# A nanobody against a Legionella AlpA family protein

The surface this nanobody covers is mostly helical, a mix of hydrophobic and charged side chains bordered by loops. It belongs to the target, an AlpA family phage regulatory protein from Legionella.

Target sequence: MTKALPIRGVIRWPGLRTLFNDDISRSTIDRWIKDKRFPAKIQLGKNSVGWDLVEVEQWFQEKARTTKGVI

Starting nanobody: EVQLVESGGGVVQPGRSLRLSCAASGFTFSSYIMHWVRQAPGKGLEWIGNIFFLGTADYNPSLKSLVTISRDDSTNTLYLQMNSLRAEDTAIYYCARSQFSPDTGLYLAYWGKGTLVTVSS

Folding the sequences together gives this model.
């Protein structure tokens, strides 16, 4: 029920897209969220959503761990 | 144009410390996971570690006690602090920027030219 407050801040879609090198669609992110493969959205206002930056970083940490053998 | 320029290399005596810098330009530095990699003469590439956009760093377990990675987003600069240097730390040191692909995950897409560190008596 209660999520921890996003103490390190919230990232919105333009910032999130930049973390993916502008090489991902919003529909892909929404599909991953639906499949529980990406952090859930945080409602910031009536028509505004974002993501907990700590959760996003943790997601990238897990992806880096699974590709560590590439180098 | 993405550019990464390493500096701070040179000849250093065993047991000493050295800090390398990587000046970044052509992209939003604060939004990217940055890496250090080295290559000793005649050897393959060895990943040293990375640092995430919130400043959390992960390290190669074999080097963890010897190195510290930091970033300064206000100057677009990545740092590698190395302590207690040994002859086997002689290598070309590269900084690199990762990118994410849904197909391959994270990979090191852009590399600097490297800076040579020679640890010699």
């Amino acid at each position: 029920m209660t999520k921890a407050l996003p103490i390190r801040g919230v990232i919105r879609w333009p910032g999130l897209r930049t973390l993916f090198n502008d090489d991902i669609s919003r529909s892909t992110i929404d599909r991953w969220i639906k499949d529980k493969r990406f952090p859930a959205k945080i409602q910031l206002g009536k028509n505004s959503v974002g993501w907990d930056l700590v959760e996003v970083e943790q997601w990238f940490q897990e992806k880096a761990r699974t590709t560590k053998g590439v180098i | 144009e993405v550019q990464l320029v390493e500096s701070g290399g040179g000849v250093v005596q065993p047991g000493r410390s050295l800090r390398l810098s990587c000046a970044a330009s052509g992209f939003t530095f604060s939004s990217y996971i940055m890496h250090w990699v080295r290559q000793a003469p005649g050897k393959g590439l060895e990943w040293i570690g990375n640092i995430f956009f919130l400043g959390t760093a992960d390290y190669n377990p074999s080097l963890k006690s010897l190195v510290t990675i930091s970033r300064d987003d206000s100057t677009n600069t990545l740092y590698l602090q190395m302590n207690s240097l040994r002859a086997e730390d002689t290598a070309i040191y590269y900084c690199a920027r990762s990118q994410f692909s849904p197909d391959t995950g994270l990979y090191l897409a852009y590399w600097g030219k490297g800076t040579l560190v020679t640890v010699s008596s």

All structures and effects on binding described here are computed predictions, not measurements. Residues are numbered sequentially along each chain, without an antibody numbering scheme.

At the start, the binder's CDR2 loop lies along the target helix that carries E57, F60 and Q61. CDR1 meets target N21 and F60, CDR3 reaches target F20 and W32, and the framework touches target I71. Each trial makes replacements in the best design so far and is compared with it.

## Trial 1: F52N

Binder F52, in CDR2, rests against target E57, F60 and Q61. Is F52N deleterious to binding?

Yes, it is predicted to be highly deleterious, and the variant has no reliable placement on the target. A small, polar asparagine probably cannot cover the helix as the ring does.

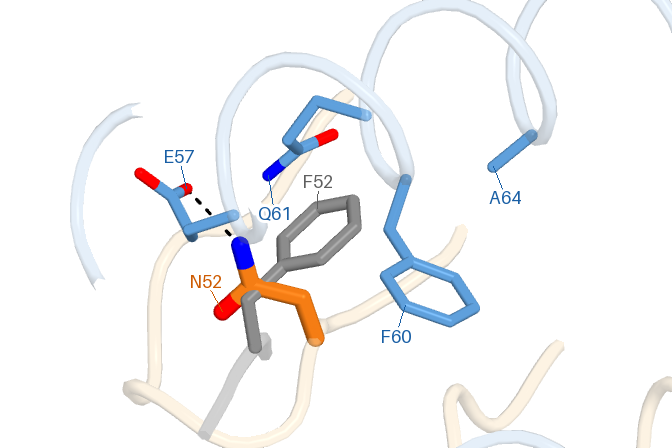
F52N beside target E57, F60, Q61 and A64, with the old side chain gray, the new one orange and target residues blue. In every panel, a dashed line is a polar contact in that particular model; the text goes by what most predictions agree on, which may be fewer bonds.

## Trial 2: Y32D

Binder Y32, in CDR1, lies against target N21 and hydrogen-bonds to it. Does Y32D damage binding?

It doesn't; predicted binding improves, and Y32D is carried forward. Aspartate keeps a hydrogen bond to target N21 while giving up the packing, which suggests that a compact polar partner suits this amide and the ring is dispensable.

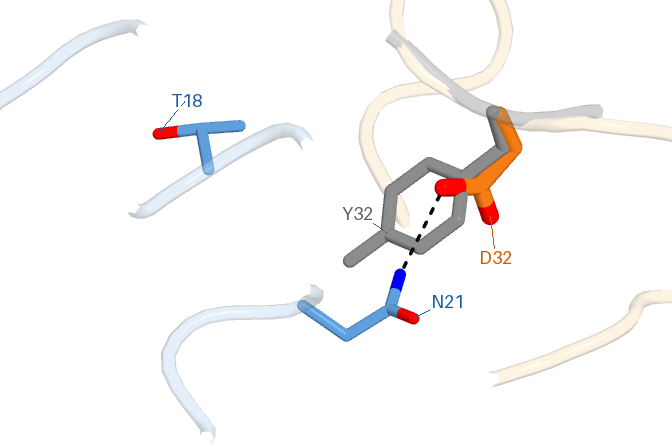
Y32D with target T18 and N21.

## Trial 3: N50Y, T56V, D58R, S98T

In CDR2, binder T56 hydrogen-bonds to target E57, while binder N50 and D58 graze target A64 and R65, respectively. Binder S98, in CDR3, brushes target N21. Does the variant with N50Y, T56V, D58R and S98T bind less well than the best design so far?

Yes, far less well in the prediction, with no dependable pose. Valine lacks threonine's hydrogen-bonding hydroxyl, which may contribute, but no single replacement can be blamed.

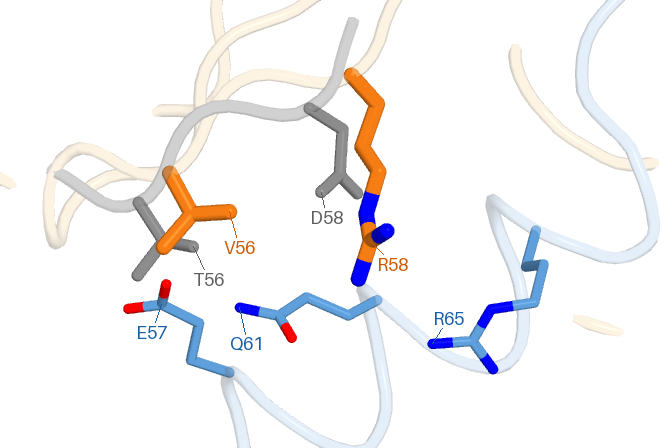
T56V and D58R with target E57, Q61 and R65.

## Trial 4: L54I

Binder L54, in CDR2, nestles against target L53, V54 and E57, and a backbone hydrogen bond links it to that glutamate. Does binding rise after L54I?

No, predicted binding falls sharply, and the binder's position becomes uncertain. Isoleucine matches leucine in size but branches closer to the backbone, so the site seems sensitive to shape.

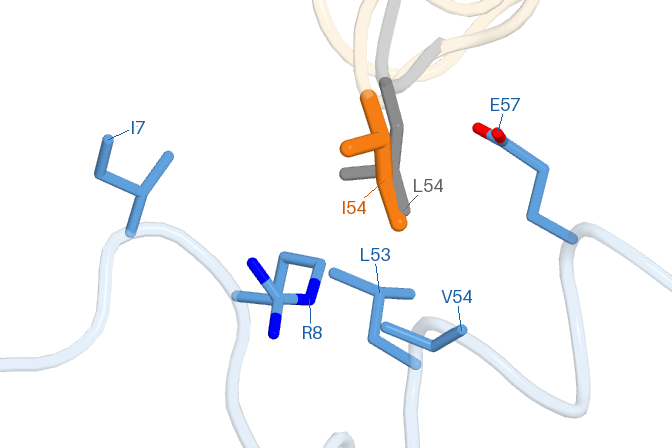
L54I with target R8, L53, V54 and E57.

## Trial 5: S31D, T56R, F100Y, Y107V

In CDR3, binder F100 sits among target F20, W32, W59, F60 and K63, and binder Y107 skims target V70. Binder S31, in CDR1, lightly touches target T18 and L19, and binder T56 hydrogen-bonds to target E57. Do S31D, T56R, F100Y and Y107V confer improved recognition?

No, modelled recognition worsens greatly, and no convincing complex emerges. Burying a tyrosine hydroxyl among the target's aromatic rings could be costly, though the other replacements may matter as much.

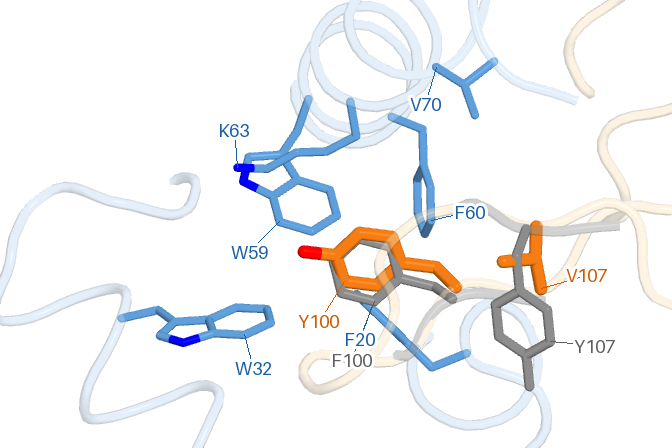
F100Y and Y107V with target F20, W32, W59, F60, K63 and V70.

## Trial 6: L54F

Binder L54 fits against target L53, V54 and E57. Is L54F deleterious to binding?

Yes, severely so by prediction, leaving no trustworthy contacts to inspect. Phenylalanine, like isoleucine, is hydrophobic, so that property alone appears insufficient here.

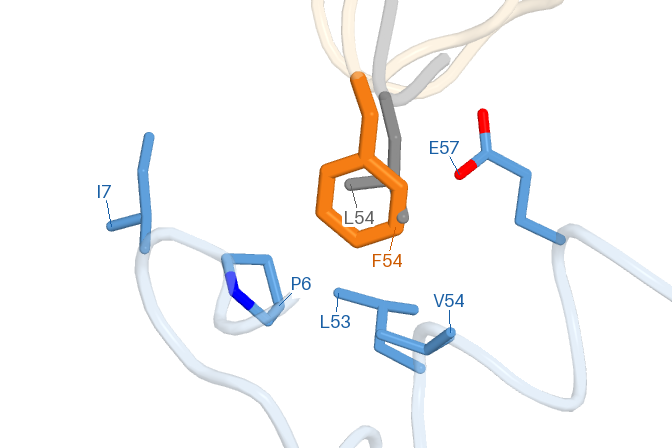
L54F with target P6, I7, L53, V54 and E57.

## Trial 7: S31N, I33L, T56S, L106F

In CDR1, binder S31 grazes target T18 and L19, and binder I33 leans on target F60. Binder T56 hydrogen-bonds to target E57, and binder L106, in CDR3, meets target A64. Do S31N, I33L, T56S and L106F damage binding?

They do; predicted binding suffers badly, and the nanobody cannot be placed with confidence. A ring at binder position 106 might crowd the helix, but its effect cannot be separated from the rest.

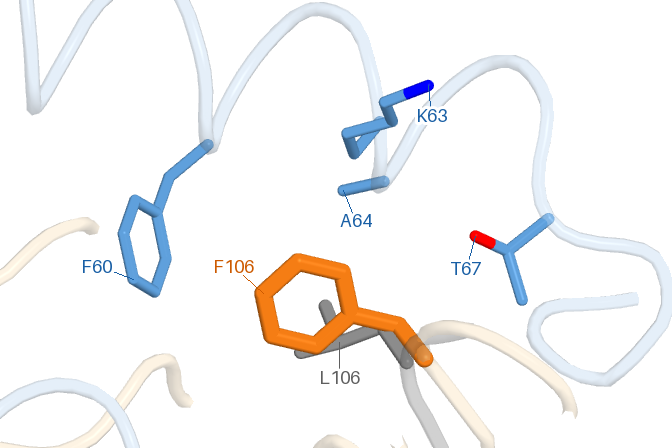
L106F with target F60, K63, A64 and T67.

## Trial 8: F52R

The ring of binder F52 covers target E57, F60 and Q61. Does the F52R variant bind less well than the best design so far?

Yes, it is expected to bind far less well, and its pose is unresolved. Arginine could in principle pair with target E57, yet it fares as poorly as asparagine. The position probably needs a flat, nonpolar face.

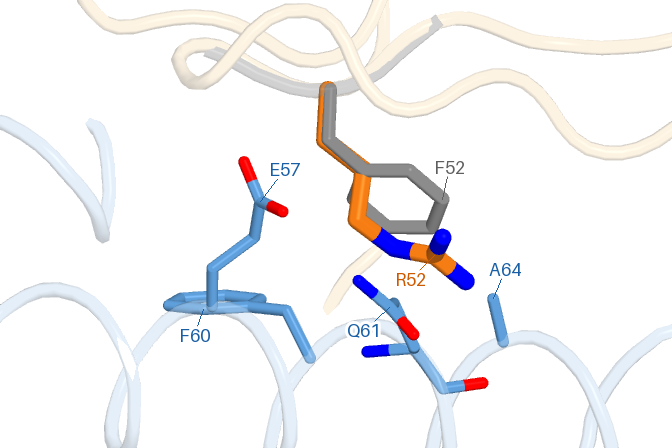
F52R, laid onto the earlier design's pose, with target E57, F60, Q61 and A64.

## Trial 9: I33L, T56P, P102S, L106V

Binder I33 contacts target F60, and binder T56 hydrogen-bonds to target E57. In CDR3, binder P102 and L106 rest on target W32 and A64, respectively. Does binding rise after I33L, T56P, P102S and L106V?

No, computed binding falls, and the pose shifts. Binder L33 touches target F60 and Q61, binder P56 has a backbone hydrogen bond with target Q61, and binder S102 hydrogen-bonds to target D23. Binder V106 lies against target F60, K63 and A64, with a backbone hydrogen bond to target T67.

Elsewhere, binder W47 gains contact with target R65, and binder N50 with target Q61. However, binder D32, F52 and F53 lose their respective links to target N21, Q61 and L19. The new contacts apparently do not make up for disturbing the old fit.

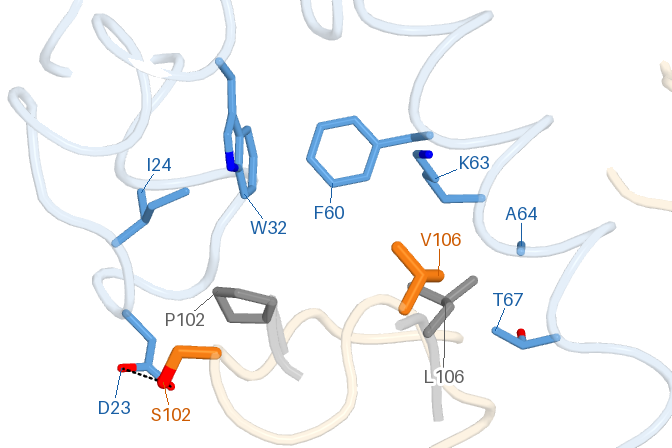
L106V and P102S with target D23, W32, F60, K63, A64 and T67.

## Trial 10: I33F, F52Q, T56H, F100Q

Binder I33, F52 and F100 converge on target F60, with the last also reaching target F20, W32, W59 and K63. Binder T56 hydrogen-bonds to target E57. Do I33F, F52Q, T56H and F100Q confer improved recognition?

No, predicted recognition is much worse, with no credible bound arrangement. Exchanging two rings for polar glutamines plausibly strips hydrophobic cover from target F60, although neither replacement is tested alone.

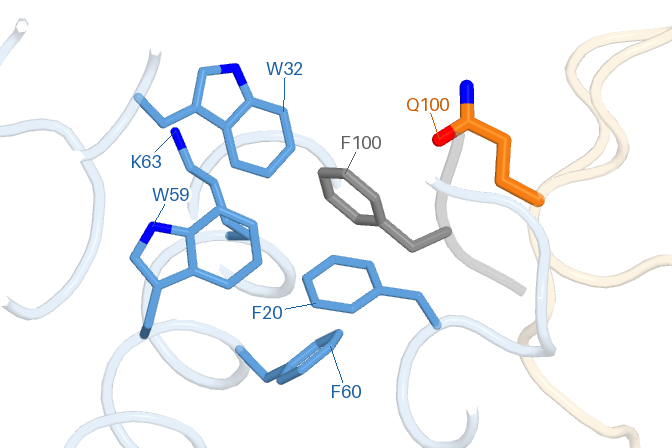
F100Q, laid onto the earlier design's pose, with target F20, W32, W59, F60 and K63.

## Trial 11: F53A

Binder F53, in CDR2, tucks among target L19, L53, V56, E57 and F60. Is F53A deleterious to binding?

Yes, the predicted loss is large, and the pose is left in doubt. Alanine's methyl group presumably leaves this mostly hydrophobic hollow unfilled.

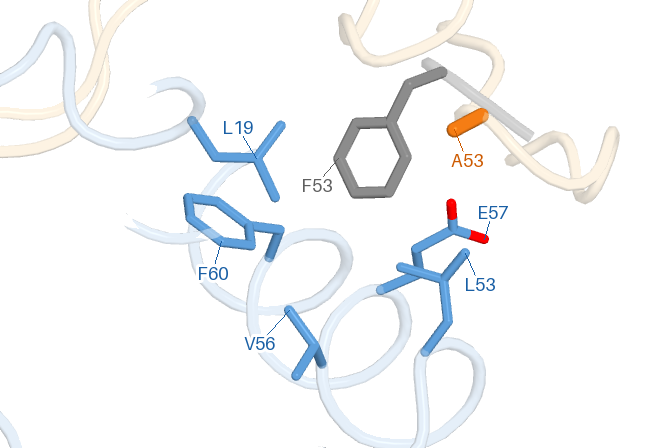
F53A with target L19, L53, V56, E57 and F60.

## Trial 12: T28N

Binder T28, in CDR1, only brushes target T18. Does T28N damage binding?

It doesn't; modelled binding is about the same, and the replacement is not kept. Asparagine makes the same faint contact, so this edge seems to accept either small polar residue.

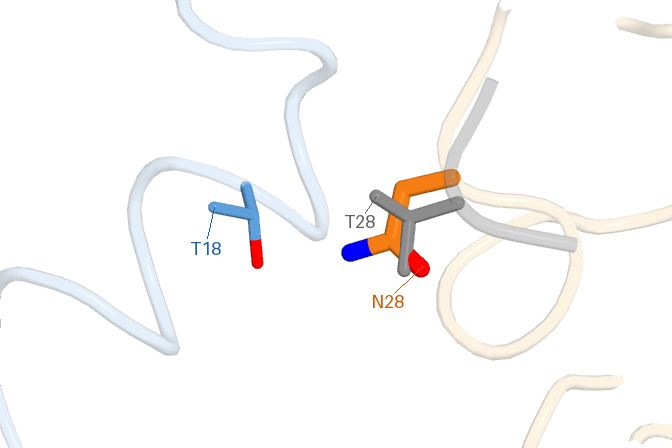
Binder replacement T28N with target T18.

## Trial 13: L108P

Binder L108, in CDR3, lies against target I71. Does the L108P variant bind less well than the best design so far?

No, it is predicted to bind about as well, and leucine stays. Proline still meets target I71, probably supplying enough nonpolar surface. Meanwhile, binder Q99 trades its packing against target N21 for a hydrogen bond to target D23.

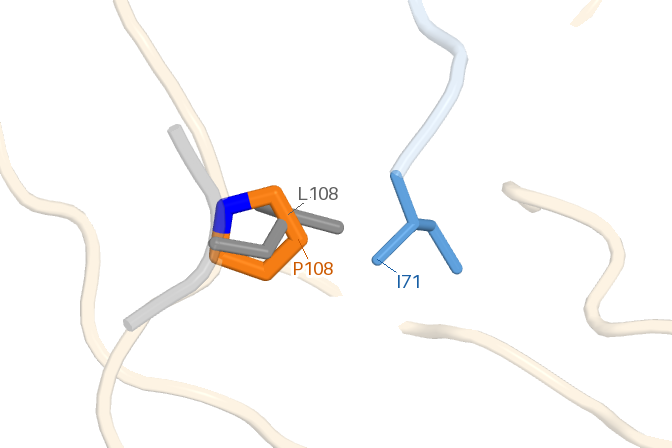
L108P with target I71.

## Trial 14: R97K

Binder R97, at the base of CDR3, scarcely reaches target N21. Does binding rise after R97K?

Yes, predicted binding rises, and R97K joins Y32D in the best design so far. Lysine keeps both the positive charge and the marginal touch on target N21, so the contacts do not explain the gain.

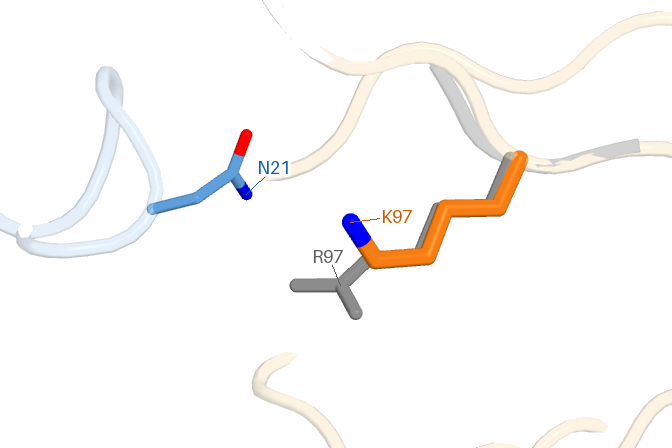
R97K with target N21.

## Trial 15: S31N

Binder S31 makes glancing contact with target T18 and L19. Does S31N on its own confer improved recognition?

No, computed recognition worsens. Asparagine hydrogen-bonds to target T18 and presses against target L19, but binder T28 loses its packing with target T18. The larger side chain may gain its contacts at a neighbor's expense.

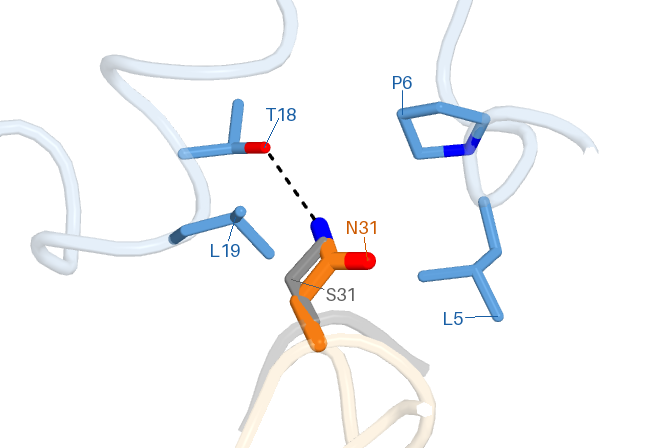
S31N with target L5, P6, T18 and L19.

## Trial 16: L54W

Binder L54 now contacts target R8, L53, V54 and E57, with backbone hydrogen bonds to target R8 and E57. Is L54W deleterious to binding?

Yes, it is predicted to be strongly deleterious, and no reliable complex results. Taken with isoleucine and phenylalanine, bulky tryptophan points to a site closely matched to leucine, where other shapes may disturb the backbone bonds.

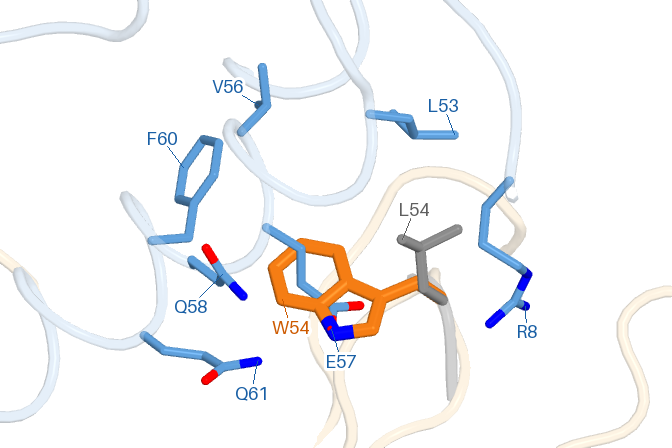
L54W, laid onto the earlier design's pose, with target R8, L53, V56, E57 and F60.

## Trial 17: A57T, P102M, D103E, L108I

In the best design so far, binder A57 in CDR2 and binder P102 and D103 in CDR3 have no consistent contact with the target. Binder L108 touches target I71. Do A57T, P102M, D103E and L108I damage binding?

They don't; predicted binding improves, and all four are kept. Binder M102 settles against target I24, T28 and W32, binder I108 retains target I71, and binder T57 and E103 make no lasting contact. Binder F100 gives up target W59 and K63 for target I24 and a backbone hydrogen bond to target N21, while binder L106 gains target F60.

Methionine's long, flexible side chain suits that largely nonpolar patch and may contribute, but the gain can only be credited to the group.

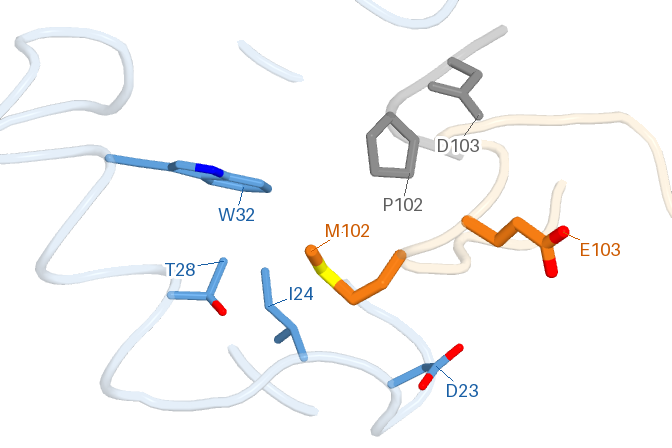
P102M and D103E, with the old binder laid onto the new pose, beside target D23, I24, T28 and W32.

## The final design

The best design overall comes from trial 17 and carries Y32D, A57T, R97K, P102M, D103E and L108I. It is predicted to bind far better than the starting nanobody, with moderate confidence in the modelled interface.

Final sequence: EVQLVESGGGVVQPGRSLRLSCAASGFTFSSDIMHWVRQAPGKGLEWIGNIFFLGTTDYNPSLKSLVTISRDDSTNTLYLQMNSLRAEDTAIYYCAKSQFSMETGLYIAYWGKGTLVTVSS

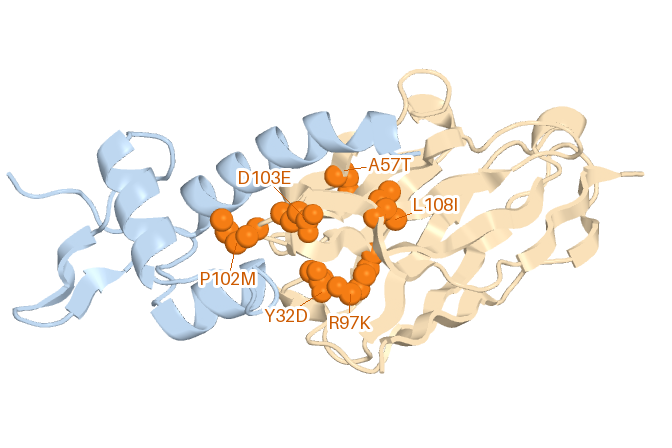
The whole final complex, with the target pale blue, the binder pale orange and side chains that differ from the start as orange spheres.

## What does this target want from a binder?

The predictions favor a closely fitted hydrophobic CDR2 against the helix around target E57 and F60, with phenylalanine at binder positions 52 and 53 and leucine at 54. Binder I33, F100 and L106 extend the nonpolar contact, and binder T56 hydrogen-bonds to target E57. These four are changed only in groups, so their individual importance is less certain.

Around that core, the predictions favor aspartate at binder position 32, lysine at 97 and, as part of a combined change, methionine at 102. Leucine, proline and isoleucine at binder position 108 all maintain contact with target I71.

They argue against polar or charged residues at binder position 52, truncation at 53, and bulkier or differently branched side chains at 54. They also caution against adding hydrogen bonds at the cost of existing packing, as asparagine does at binder position 31.